# Single replacements in a minibinder for a GIY-YIG domain-containing protein

The target was a bacterial GIY-YIG domain-containing protein.

Target sequence: MDLHLKWHQPLSLTDDSANNGVYAVNLDPIPSTPGIYIFLRVHGATAECLYVGKANKLKERVKTQLNNSKLMQGIKNADAGKRRLLFGEFVPKKGQQQKNLLTIERTLIRHYLSIGDQLLNIKGTGLVKNSVSSERPVLKKFIPRVIYFEK

Starting binder: MKVELPDDITADEFNDKMAAMIDYLVKKGMITPEEERALMQFTAAKVEYMEEQAEKEEEEEEQ

Every structure and outcome here came from computational prediction, and none was measured in an assay.

## E48Y

Glu48, in the binder's second helix, hydrogen-bonded to target Asn68. The E48Y mutant was predicted to bind far less tightly than the baseline, at this point the starting design. The tyrosine lay against target Ile122, and that contact apparently could not make up for the lost hydrogen bond and charge.

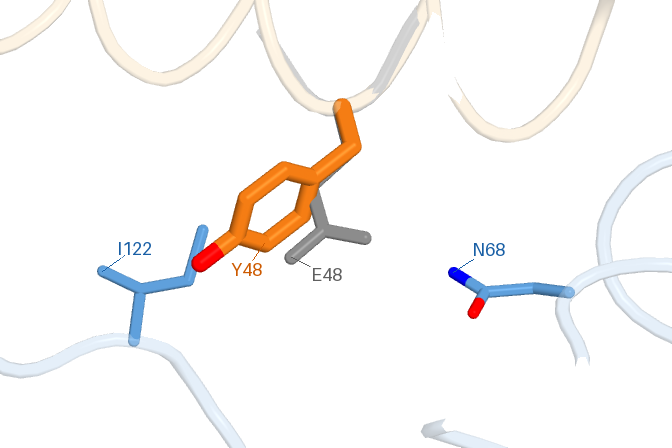
E48Y with target Asn68 and Ile122, showing the old side chain in gray, the new one in orange and target residues in blue. Throughout, dashed lines are the polar contacts of just the one model drawn; some don't hold up in repeat predictions, and the text doesn't count them.

## V47D

Binder Val47, also in helix 2, only grazed target Arg61. In the model, V47D hurt binding badly. The mutant could not be placed reliably on the target. A nearby arginine might seem to invite an acid, but aspartate is costly to shield from water and may have disturbed local packing.

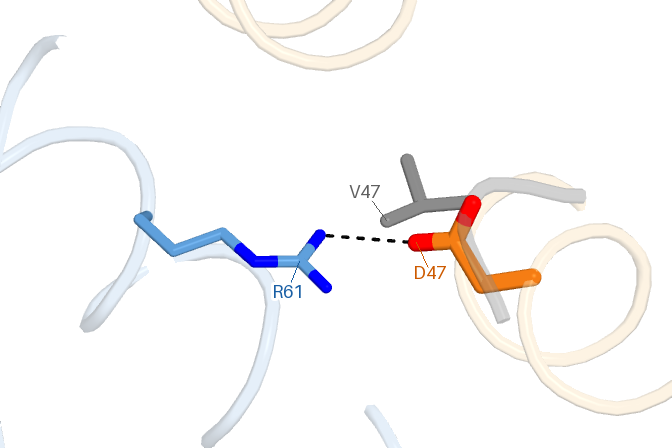
V47D, laid onto the earlier design's pose, with target Arg61.

## M40N

Met40 in binder helix 2 rested against target Lys63, Thr64 and Asn67. M40N came out as a likely poorer binder than the baseline. Asparagine reached only Asn67, and binder Arg37 lost its hydrogen bond to that residue. A short polar group probably could not cover this stretch of target helix as the long, flexible methionine had.

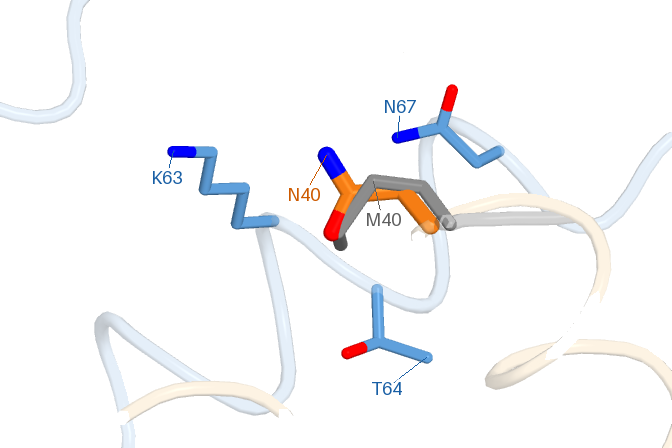
M40N with target Lys63, Thr64 and Asn67.

## T43L

Thr43 in binder helix 2 made only glancing contact with target Thr64. Introducing T43L raised predicted binding, and this mutant became the baseline. Leucine settled against Thr64, plausibly helped by its greater nonpolar reach. It also suits a helix better than threonine does.

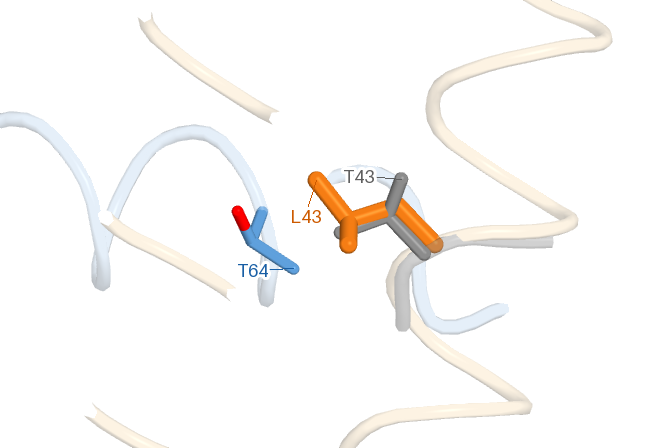
T43L with target Thr64.

## E59L

Near the end of binder helix 2, Glu59 leaned on target Gly124 and hydrogen-bonded to the backbone of Thr125. Following E59L, the modelled complex showed essentially unchanged binding, so the baseline kept Glu59. Leucine merely brushed target Gly126, suggesting that the glutamate's contacts had contributed little.

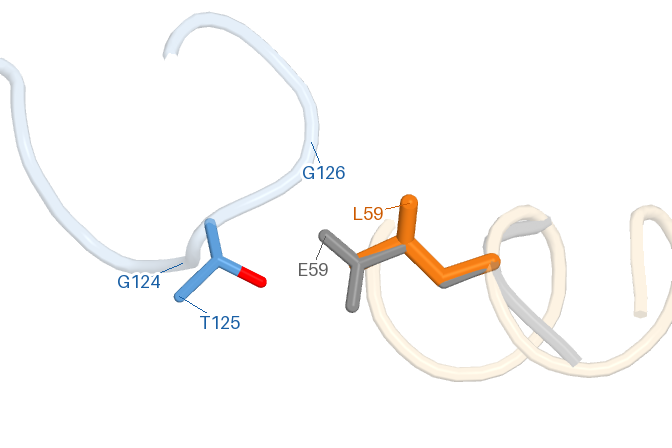
E59L with target Gly124, Thr125 and Gly126.

## N15P

Asn15, in the binder's first helix, sat against target Arg61 and Thr64 and hydrogen-bonded to the latter. N15P made for a far worse binder in the prediction. Proline kept only a faint contact with Arg61, and the hydrogen bonds from binder Arg37 to target Asn67 and binder Glu48 to target Asn68 disappeared.

Binder Asp16 gained a hydrogen bond to the backbone of target Lys57, and binder Asp23 a salt bridge to target Lys63, but these did not compensate. Proline lacks a backbone NH, so it probably distorted the helix as well as removing a useful polar group.

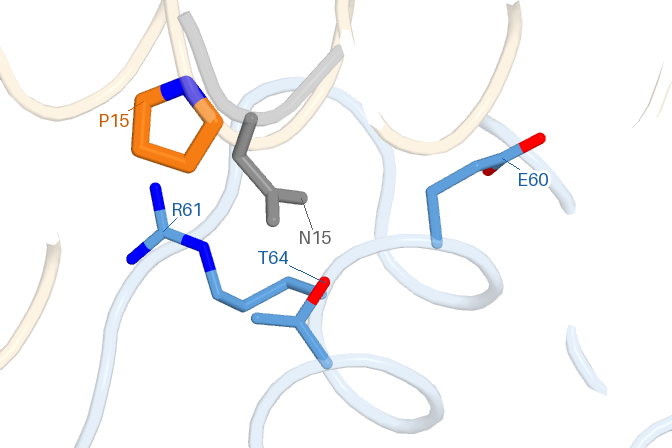
N15P with target Glu60, Arg61 and Thr64.

## D16V

The binder's Asp16, in helix 1, lay against target Lys57. The D16V mutant was expected to bind much more weakly than the baseline. It gave no dependable bound arrangement, leaving the cause uncertain. Losing a negative charge beside the lysine may have mattered, as may valine's branched shape.

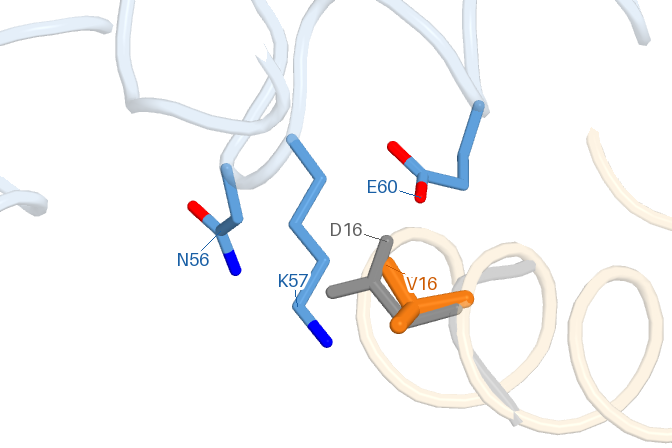
D16V, laid onto the earlier design's pose, with target Asn56, Lys57 and Glu60.

## E51W

Glu51 in binder helix 2 formed a salt bridge with target Arg61. When E51W was modelled, it hurt binding. Tryptophan pressed against target Arg61 and Gln65, while binder Leu43 lost touch with target Thr64. The bulky ring may have nudged the helix out of position, on top of giving up the charge pair.

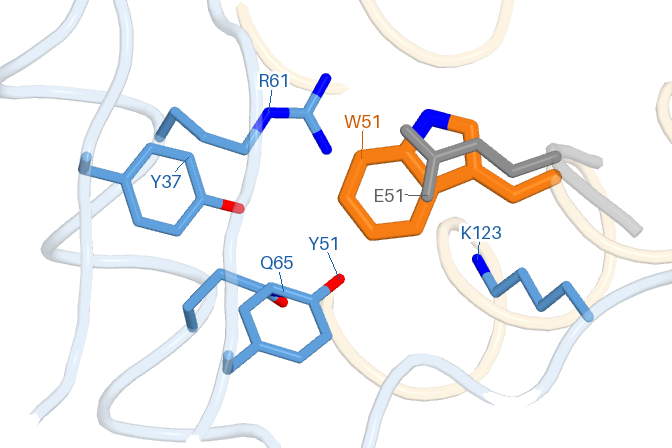
E51W with target Tyr37, Tyr51, Arg61, Gln65 and Lys123.

## L43D

Binder Leu43, carried forward from T43L, rested on target Thr64. L43D was computed to be a far poorer binder than the baseline. No trustworthy complex emerged. With leucine ahead of threonine and aspartate well behind, this position seemed to prefer a nonpolar side chain and to tolerate an acid poorly.

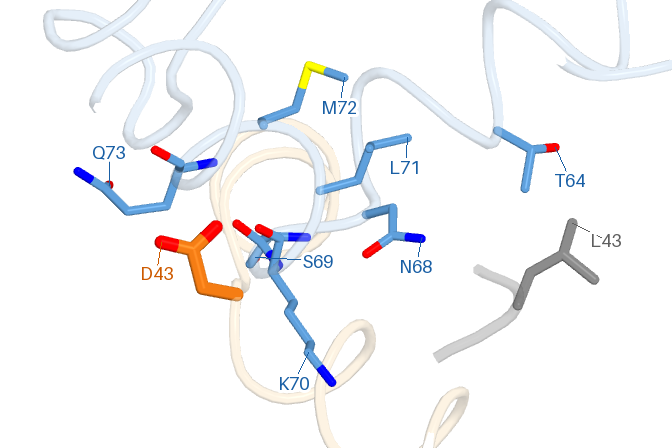
L43D, laid onto the earlier design's pose, with target Thr64 and Asn68 through Gln73.

## A19P

Ala19 in binder helix 1 was just within reach of target Glu60. Introducing A19P sharply lowered predicted binding. The model could not settle on how this mutant docked. As at position 15, proline probably disrupted the helix that presented the neighbouring side chains.

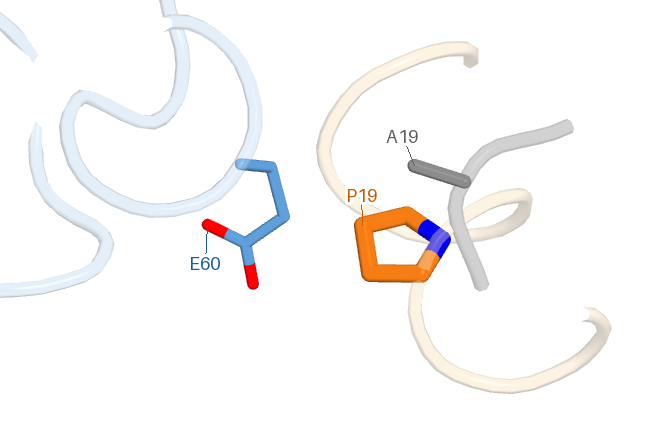
A19P, laid onto the earlier design's pose, with target Glu60.

## E58D

Glu58, late in binder helix 2, made a salt bridge with target Arg106. Following E58D, the complex showed impaired binding in the model. Aspartate kept the charge but scarcely reached Arg106. It is one methylene shorter, which was probably enough to break the pairing.

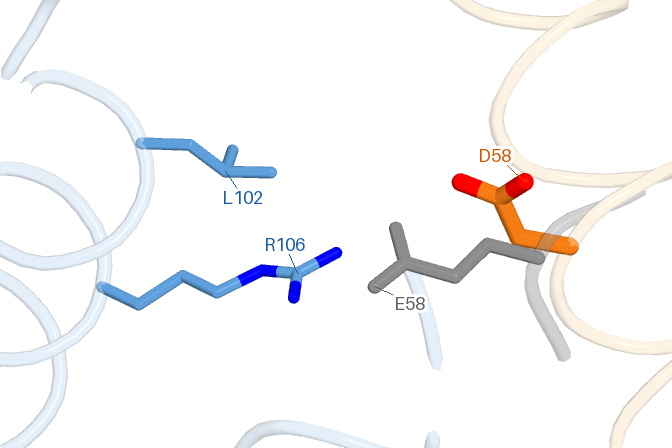
E58D with target Leu102 and Arg106.

## E59Y

Binder Glu59 still contacted target Gly124 and hydrogen-bonded to the Thr125 backbone. E59Y made for a binder of about the same predicted strength, and it was not adopted. Tyrosine lay against Thr125 without the hydrogen bond. Together with E59L, this suggested a forgiving position at the edge of the interface.

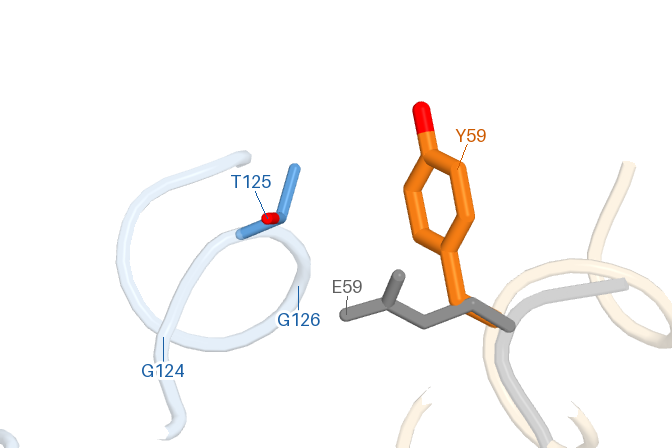
E59Y with target Gly124, Thr125 and Gly126.

## E55R

Glu55 in binder helix 2 skimmed target Arg106, Ile122 and Gly124. The E55R mutant was predicted to bind far less tightly than the baseline. Its position on the target could not be established. Reversing the charge beside Arg106 plausibly created repulsion, which can matter even where direct contact is light.

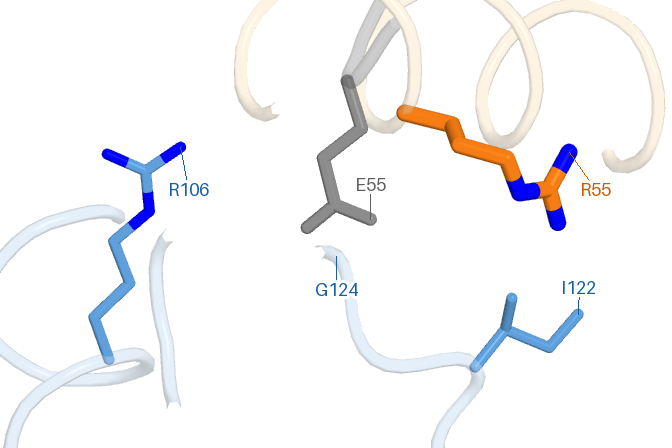
E55R, laid onto the earlier design's pose, with target Arg106, Ile122 and Gly124.

## D12E

Asp12 in binder helix 1 formed salt bridges with target Lys54 and Arg61 and touched Asn56. By the model's estimate, D12E hurt binding. Glutamate kept the Arg61 bridge and contacted target Ala55 and Asn56, but lost the Lys54 bridge. Binder Leu43 also came away from target Thr64, and binder Glu59 from target Gly124 and Thr125. The extra length probably misplaced the carboxylate and shifted the binder.

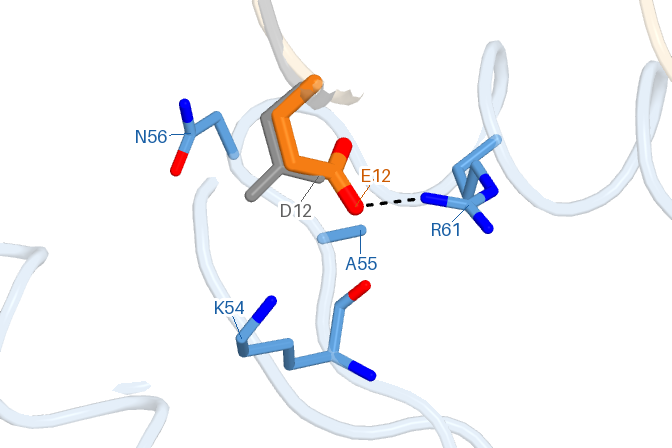
D12E with target Lys54, Ala55, Asn56 and Arg61.

## A19V

Binder Ala19 had only a marginal contact with target Glu60. A19V was computed to be a better binder, and it joined T43L in the new baseline. Valine fitted against Glu60, probably filling space that alanine had left open.

Binder Asn15 gained a hydrogen bond to the backbone of target Glu60, binder Gln41 gained one to the backbone of target Asn20, and binder Asp23 formed a salt bridge with target Lys63. Meanwhile, Gln41 left target Asn67 and binder Leu43 left target Thr64. The benefit may therefore have come partly from the whole interface resettling.

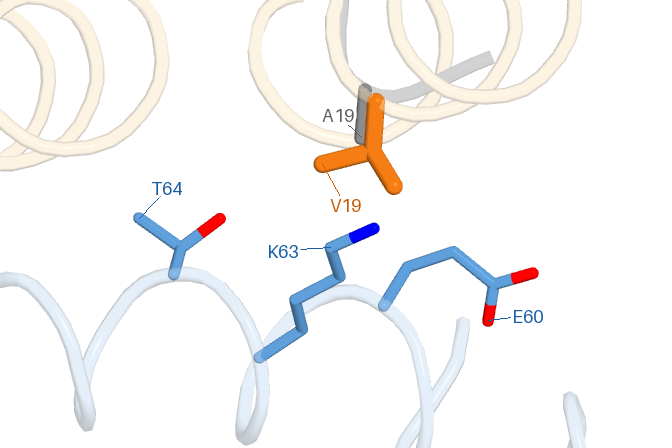
A19V with target Glu60, Lys63 and Thr64.

## E51Y

In the new baseline, binder Glu51 still paired with target Arg61. Introducing E51Y left predicted binding about where it was, and the baseline stood. Tyrosine only brushed target Lys54 and Arg61. Binder Asp12 lost its Arg61 bridge, and binder Asn15 its hydrogen bond to the target Glu60 backbone.

Binder Glu48, however, traded its hydrogen bond with target Asn68 for a salt bridge with Arg61. That may explain why tyrosine was tolerated where tryptophan was not, although the two were tried on different baselines.

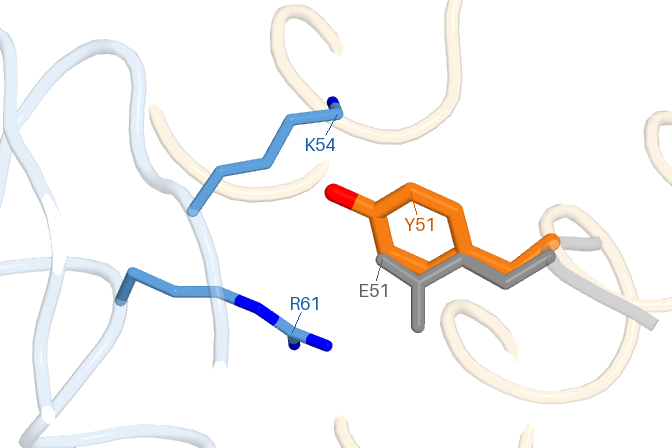
E51Y with target Lys54 and Arg61.

## D12W

Binder Asp12 bridged target Lys54 and Arg61 and sat against Asn56. Following D12W, the modelled complex showed severely impaired binding. Tryptophan spread over target Lys54, Ala55, Asn56 and Leu101, but both salt bridges were gone. Taken with D12E, this suggested that the site needed a short acid more than broad contact.

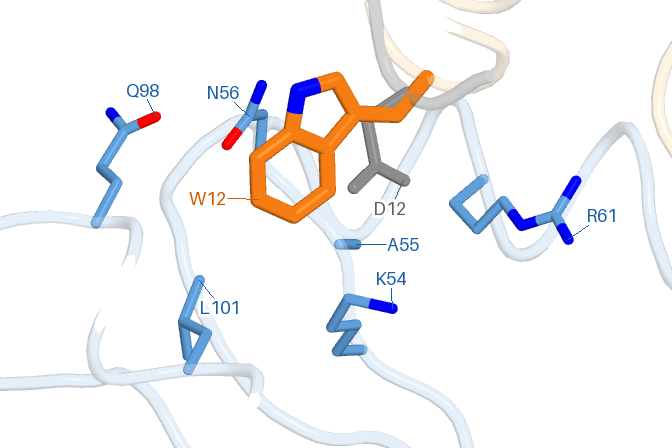
D12W with target Lys54, Ala55, Asn56, Arg61, Gln98 and Leu101.

## R37K

Arg37 in binder helix 2 formed a salt bridge with the target's Asp16 and hydrogen-bonded to target Asn67 and the backbone of target Asn19. R37K made for an essentially unchanged binder in the prediction, so arginine stayed. Lysine lost the Asn19 bond but kept the other links and lay against Asn67, which binder Gln41 also touched again. Either long, positive side chain seemed adequate.

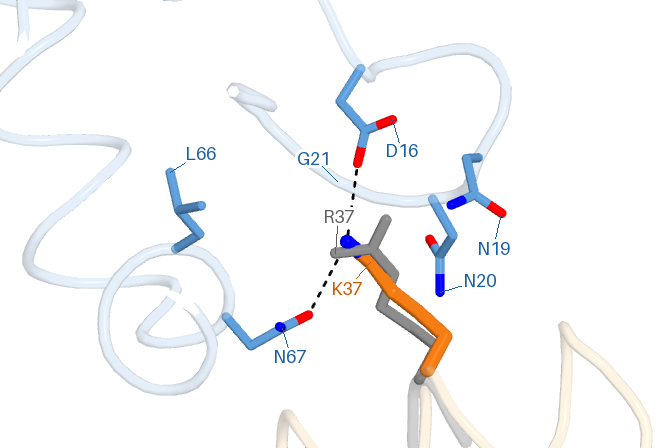
R37K with target Asp16, Asn19, Asn20, Gly21, Leu66 and Asn67.

## The final design

The best design carried T43L and A19V. It was predicted to bind far better than the starting design, with a confidently modelled interface.

Final binder: MKVELPDDITADEFNDKMVAMIDYLVKKGMITPEEERALMQFLAAKVEYMEEQAEKEEEEEEQ

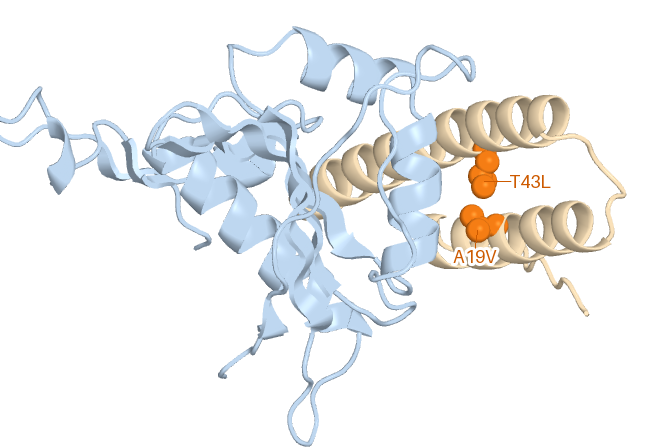
The whole final complex, with the target in pale blue, the binder in pale orange and side chains that differ from the start as orange spheres.

## What this target wants from a binder

The predictions favored acids facing the target's basic residues, with length mattering as well as charge. Binder position 12 did best with aspartate, bridging target Lys54 and Arg61, while position 58 needed glutamate's reach to meet target Arg106. They also favored keeping binder Asp16 near target Lys57, Glu55 near target Arg106, and Glu48, which in the final model engaged target Asn68 and Lys70.

Along the target helix from Glu60 to Asn67, the models preferred nonpolar binder residues: valine at 19, methionine at 40 and leucine at 43, although that leucine's contact with Thr64 did not persist in the final model. Binder Asn15 supplied hydrogen bonds here. Position 37 accepted arginine or lysine opposite the target's Asp16, position 59 tolerated leucine or tyrosine, and position 51 tolerated tyrosine.

The predictions argued against proline within the binder's first helix, aspartate at 43 or 47, a short polar residue at 40 and a positive charge at 55. They also disfavored exchanging the acids at 12 and 51 for tryptophan, or the one at 48 for tyrosine, even though each ring found new surface to touch.